A lone aspartate sits in a loop just past a helix on the target, a bacterial zinc-binding protein, and gives the site its negative charge. The helix beside it offers phenylalanine, leucine and several small residues. The binder is a nanobody, numbered sequentially along its chain. All structures and binding verdicts here come from computation, and none from experiment.

Target: MADNCCETGMTLLYTCSGASDVGELADRAVRKLWKKGYAQKTCLAGVGADISGFALSAQTADINITVDGCHMACARKCLERIGVTPVAVMLGDLGFAKGESPVTEEKAEGIAELVRERVAAHSSTPGSGA

Starting nanobody: QVQLQESGGGLVQAGGSLRLSCAASGSVSSINVMGWYRQAPGKQRELVAHSNSNGKTIYADSVKGRFTISRDNAKNTVYLQMNSLKPEDTAVYYCNAGILERGAPIEQYWGQGTQVTVSS

Predicted complex (target, then binder):
């Protein structure tokens, strides 16, 4: 509830590989959050490859955030496979359809803001562990 | 560079308790996570418990309810309280610390290990 000025947390961002327009949007949105200092972008491929440093990072982070471009939900599934339940954002749930979502910086910024809102809502939900 | 020093191992009867400690020295301001692994003879090293600096913890299923990890961030020290010890808990216990650099995987450091032996 109350924040301390010296308290820091481990908030990690993951995105899918971005082969489609929605994948690129997810990646750009995550990079905007990272550059603004909201959270640390990390390597989804490292989690998928079961590299111990990335797996331990995910398992011990306070909040893991996945942003997937399409229903395959690669980022979410990679974390779930190692027992981590992320705050998962899927662009299809936000109205972005694969092949019909031209990539613009305005859209990426809007997605970044929706991700921030989703995480804020998750953290205020009673019973959330982190 | 981070150096880890374990203490608190020893011989104990089944049902007993031990408390392990691990103090970190060196470049300790970067440490994000600290915890414990163990390795029994002929087995692979396995996770026992880990904690981040905000107190989020993970435990192996085999020790849940019996072991408790805690951290003193001011002393850069992690503790493992081991209760209701069983012979299958016999192993060398290794302290582990992780540093998360920006966007990089956690770099890991290991202690020399401390023997825990639980007699039946």
């Amino acid at each position: 509830m109350a924040d301390n000025c010296c308290e820091t947390g481990m908030t990690l961002l993951y995105t899918c590989s971005g082969a489609s327009d929605v994948g690129e949007l997810a990646d750009r949105a995550v990079r905007k959050l990272w550059k603004k200092g909201y959270a640390q972008k990390t390597c989804l491929a490292g989690v998928g490859a079961d590299i111990s440093g990335f797996a331990l990072s995910a398992q011990t982070a306070d909040i893991n955030i996945t942003v997937d471009g399409c229903h395959m939900a690669c980022a979410r599934k990679c974390l779930e496979r190692i027992g981590v339940t992320p705050v998962a954002v899927m662009l299809g749930d936000l109205g972005f359809a694969k092949g019909e979502s031209p990539v613009t910086e305005e859209k990426a910024e809007g997605i970044a803001e929706l991700v921030r809102e989703r995480v804020a809502a998750h953290s205020s939900t009673p019973g959330s562990g982190a | 560079q981070v150096q880890l020093q374990e203490s608190g191992g020893g011989l104990v009867q089944a049902g007993g308790s031990l408390r392990l400690s691990c103090a970190a020295s060196g470049s300790v301001s970067s440490i994000n996570v600290m915890g414990w692994y163990r390795q029994a003879p002929g087995k692979q090293r396995e996770l026992v418990a880990h904690s981040n600096s905000n107190g989020k913890t993970i435990y192996a299923d085999s020790v849940k309810g019996r072991f408790t990890i805690s951290r003193d961030n001011a002393k850069n020290t992690v503790y493992l309280q081991m209760n209701s010890l069983k012979p299958e808990d016999t192993a060398v216990y290794y302290c582990n610390a992780g540093i998360l650099e920006r966007g990089a995987p956690i770099e890991q450091y290991w202690g020399q290990g401390t023997q825990v032996t639980v007699s039946s």

That aspartate is the target's D62, and the binder's CDR2 residues N52 and N54 hydrogen-bond to it. N52 and K56 also bond to the target backbone at T60 and A61. Along the helix, the binder's V33, H50 and I58 lie against L56, Q59 and T60, while its CDR3 covers the stretch from S52 to S57. Each candidate is compared with the baseline, the best design so far.

If I106->M is tested, it should come out ahead of the baseline. The binder's I106 rests on the target's L56 and S57. Methionine keeps that contact, extends it to G53 and gains a backbone-to-backbone hydrogen bond there. An unbranched, flexible side chain probably lets CDR3 settle closer to the helix. M106 is carried forward.

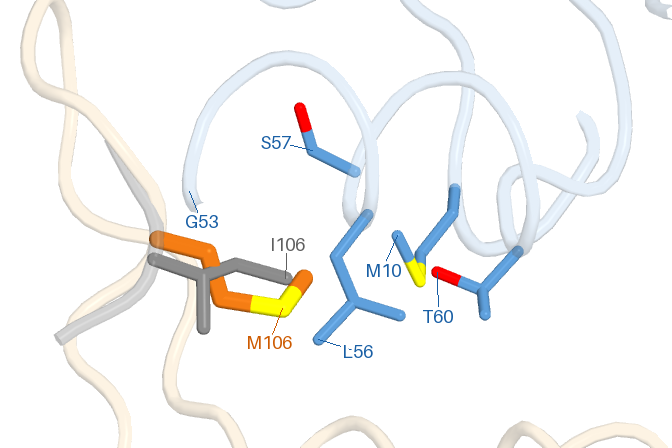
I106->M near target G53, L56 and S57, with the old side chain gray, the new one orange and target residues blue. Only one of the repeated predictions is pictured each time, with dashes for its possible hydrogen bonds; a bond that most other predictions lack is treated as absent in the text.

The binder is next changed by N52->Y and R102->V. What follows for predicted binding is severe impairment. The complex can no longer be modelled reliably, so the new contacts are unknown. N52 had bonded to the target's T60 and D62, and CDR3's R102 had leaned on W34. Tyrosine may be too bulky to replace the small amide, though either change could be responsible.

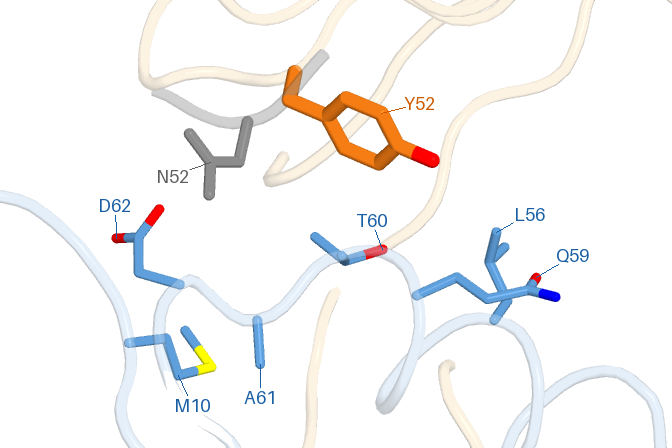
N52->Y near target T60, A61 and D62.

The variant with G103->Y and A104->G is predicted to be a stronger binder than the baseline. Both CDR3 positions previously only grazed the target. Y103 now meets the target's W34, which R102 leaves, and makes a backbone hydrogen bond to T42. G104 and M106 gain backbone bonds to S57. Glycine's freedom may help the loop lie closer, but the credit belongs to the pair, and both are kept.

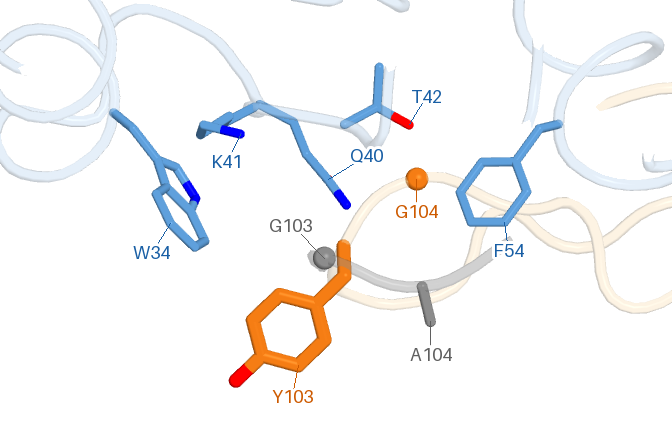
G103->Y and A104->G near target W34, T42 and F54.

If N52->F and K56->E are tested, the candidate should fall far behind the baseline. No dependable binding position emerges. Phenylalanine cannot supply N52's side-chain hydrogen bonds. Glutamate cannot donate to the target backbone at Q59 and A61 as K56 does, and it brings negative charge toward D62. Either loss could matter.

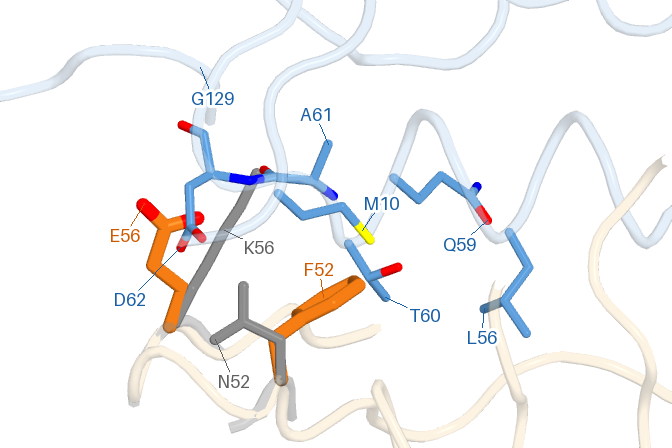
N52->F and K56->E, laid onto the earlier design's pose, near target Q59, T60, A61 and D62.

Changing the binder by Y103->G and P105->G has no net effect on predicted binding. Y103's contacts with the target's W34 and T42 go, P105's contact with G53 and F54 fades, and M106 loses its bond to S57. The contacts do not explain the tie, but it suggests that neither ring is essential. The baseline stays.

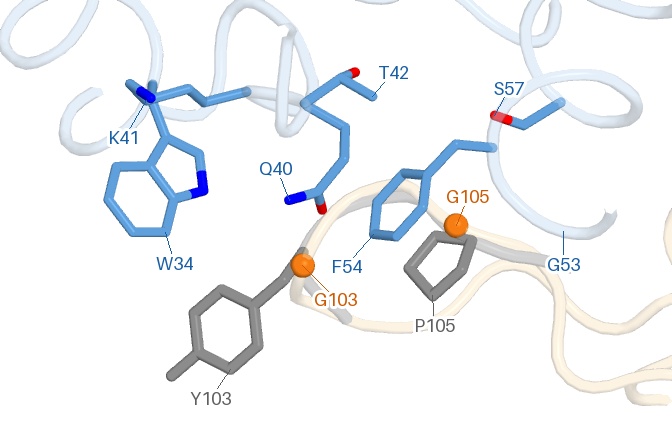
Y103->G and P105->G near target W34, T42, G53 and F54.

The variant with N54->V and L100->Q is a much weaker binder in the prediction. Valine cannot hydrogen-bond to the target's D62 and makes only faint contact with it. In CDR3, Q100 keeps leucine's contact with M10 and adds a bond to S57, but the backbone bonds from Y103 to T42 and G104 to S57 disappear. A new hydrogen bond may be a poor trade when established ones are lost.

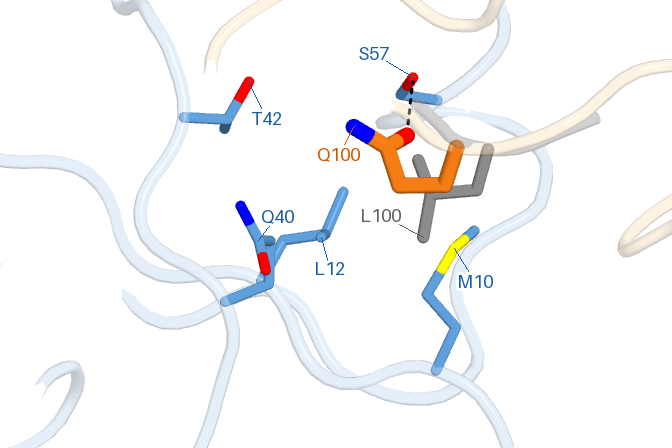
L100->Q near target M10, T42 and S57.

If Y103->F and M106->A are tested, the result should trail the baseline by a wide margin. F103 still meets the target's W34 but loses the T42 bond. A106 keeps its backbone bonds while giving up packing against M10 and S57. Elsewhere, L100 reaches S57, but G104 loses its bond there and H50 leaves T60. Since glycine was tolerated at 103, the shortened side chain at 106 is the likelier cause.

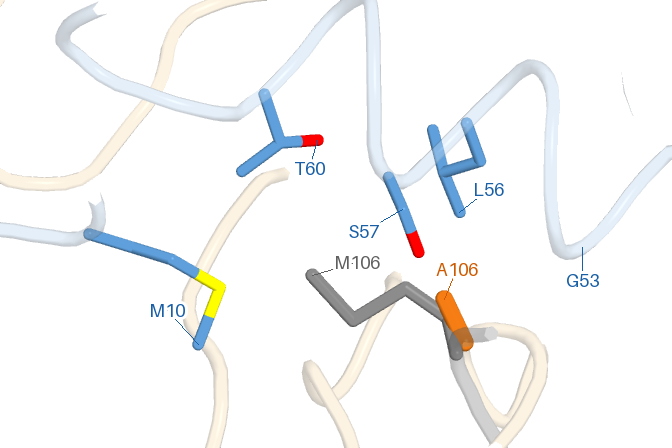
M106->A near target M10, G53, L56 and S57.

The binder is changed by H50->F and N52->L, and predicted binding suffers badly. F50 retains the target's L56 but loses T60, and L52 offers only nonpolar contact with T60 in place of asparagine's hydrogen bonds. The nanobody shifts, breaking N54's bond to D62, K56's bond to A61 and Y103's contact with W34. Leucine is close to asparagine in size, so polarity here probably helps hold the binder in place.

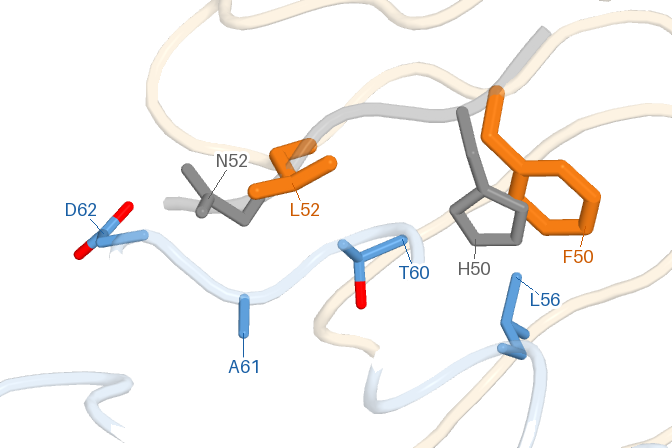
N52->L and H50->F near target L56, T60, A61 and D62.

The variant with L100->H and G104->V is expected to bind far more weakly than the baseline. Its placement is too uncertain for contacts to be read. L100 had given the target's M10 a greasy partner, and G104 had a backbone bond to S57. Histidine is more polar, and branched valine restricts the backbone, so either might unsettle CDR3.

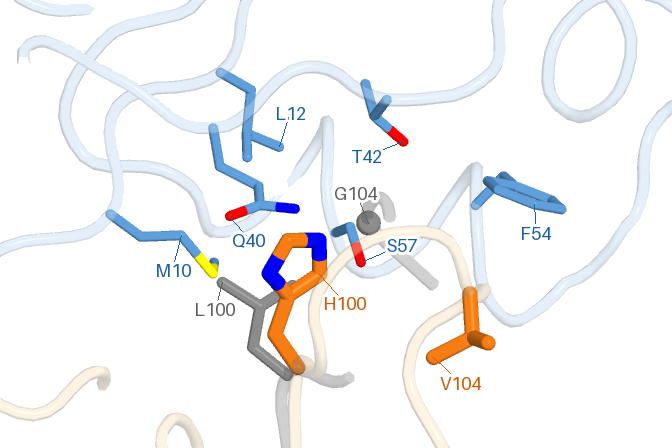
L100->H and G104->V near target M10, T42, F54 and S57.

If P105->F is tested alone, it should come out about level with the baseline. Phenylalanine covers the target's G53 and F54 just as proline does, while M106 loses its backbone bond to S57. The surface seems to accept either ring, and the baseline is unchanged.

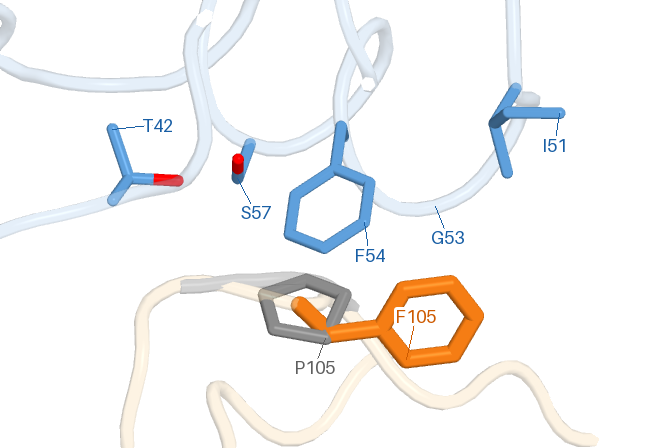
P105->F near target G53, F54 and S57.

The binder is then changed by V33->A together with P105->F. What follows for predicted binding is enhancement. F105 behaves as before, and CDR1's A33 touches the target's T60, as valine did. Because P105->F alone was neutral, the gain points to A33, at least in this pairing. The contacts do not show why, though a smaller side chain may ease crowding against T60. Both changes join the baseline.

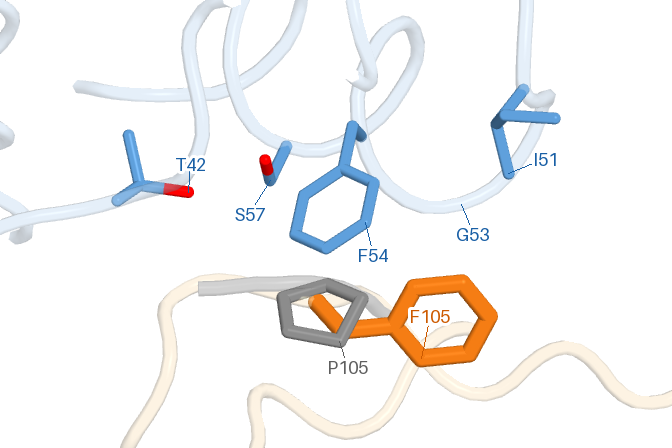
P105->F near target I51, G53 and F54.

The variant with N52->D and K56->H is predicted to be a far weaker binder. Aspartate has nearly asparagine's shape, but it cannot donate the same hydrogen bonds and sets a negative charge beside the target's D62. H56 loses lysine's bond to A61, and N54 lets go of D62 too. Charge repulsion probably contributes, and a new contact between the binder's Q108 and the target's S52 does not compensate.

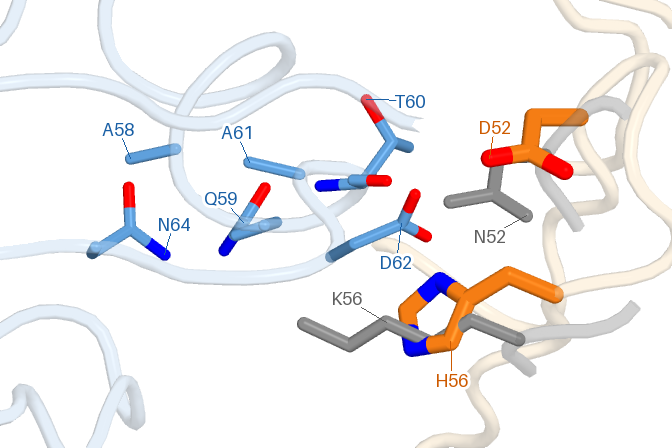
K56->H and N52->D near target Q59, T60, A61 and D62.

If N32->F and Y103->D are tested, the candidate should roughly match the baseline. In CDR1, N32 only brushes the target's M10, whereas F32 lies against M10 and T60. D103 preserves the backbone bond to T42, which needs no aromatic ring, and K56 adds a bond to Q59. The extra contacts bring no clear predicted gain, so neither change is kept.

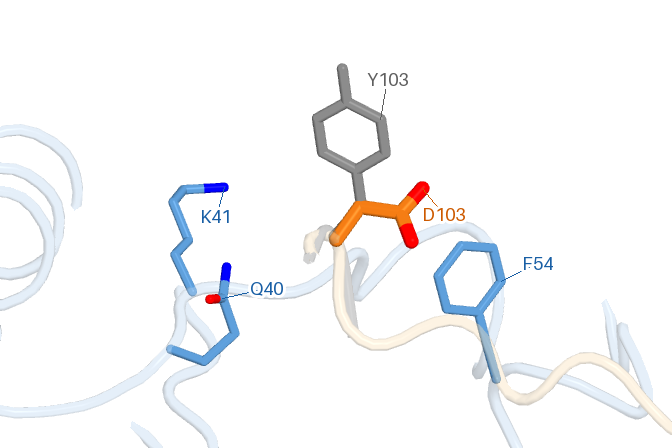
Y103->D near target Q40, K41 and F54.

Changing the binder by R102->Y and F105->W impairs predicted binding. Neither arginine nor tyrosine at 102 holds a lasting contact with the target. W105 keeps G53 and F54 and also reaches I51, so lost contacts do not account for the decline. Tryptophan may be too large, or the change at 102 may affect the loop's shape.

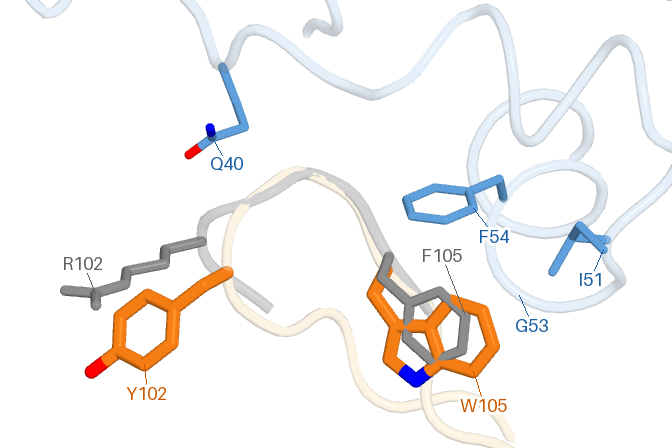
F105->W and R102->Y near target I51, G53 and F54.

The variant with H50->Y and L100->V is a weaker predicted binder than the baseline. Y50 still meets the target's L56 and T60, and V100 still meets M10. K56 gains a bond to Q59, but Q108 loses its bond to S52. The same partners may fit less well against a larger ring or a shorter branch, and the two effects cannot be separated.

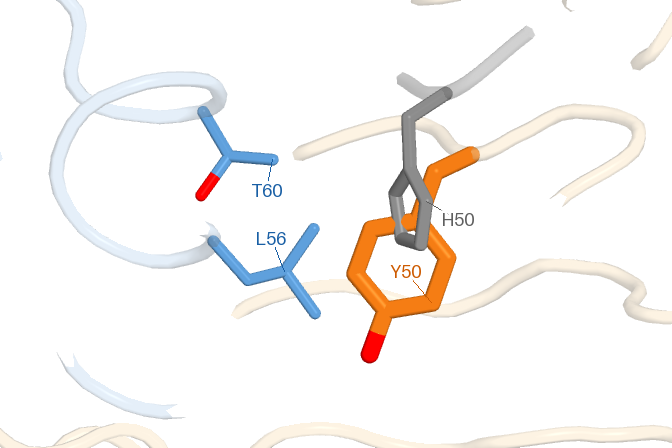
H50->Y near target L56 and T60.

The best design carries V33->A, G103->Y, A104->G, P105->F and I106->M. It is predicted to bind far better than the starting nanobody, with a confidently modelled interface.

Final nanobody: QVQLQESGGGLVQAGGSLRLSCAASGSVSSINAMGWYRQAPGKQRELVAHSNSNGKTIYADSVKGRFTISRDNAKNTVYLQMNSLKPEDTAVYYCNAGILERYGFMEQYWGQGTQVTVSS

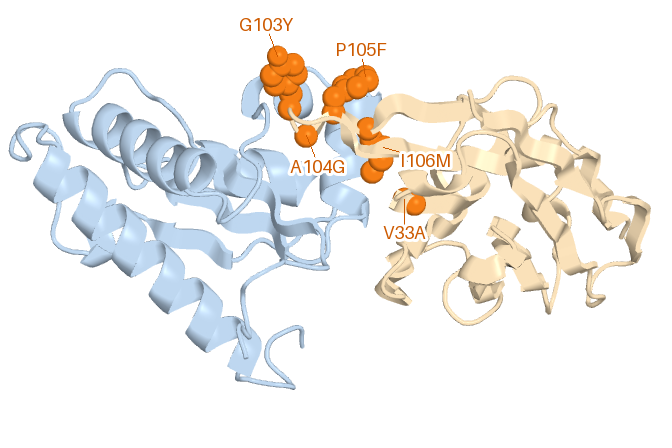
The final complex, with the target pale blue, the binder pale orange and side chains that differ from the start as orange spheres.

For this target, the predictions favor hydrogen-bond donors facing D62 and the neighboring backbone, as the binder's N52, N54 and K56 provide. Every candidate that replaced one of them with an aromatic, greasy or acidic residue fared far worse, although each carried a second change.

Along the target's helix, the predictions favor small A33 against T60, H50 against L56 and T60, and long, flexible M106 across G53, L56 and S57. The binder's I58 and Q108, never varied, add contacts at Q59 and S52. In CDR3, they favor leucine at 100 against the target's M10 and glycine at 104, which makes backbone bonds to T42 and S57. Positions 103 and 105 look more permissive, with phenylalanine at 105 covering G53 and F54 in the best design. The changes to avoid are those that bring negative charge near D62, strip donors from CDR2, shorten 106 or put a branched side chain at 104.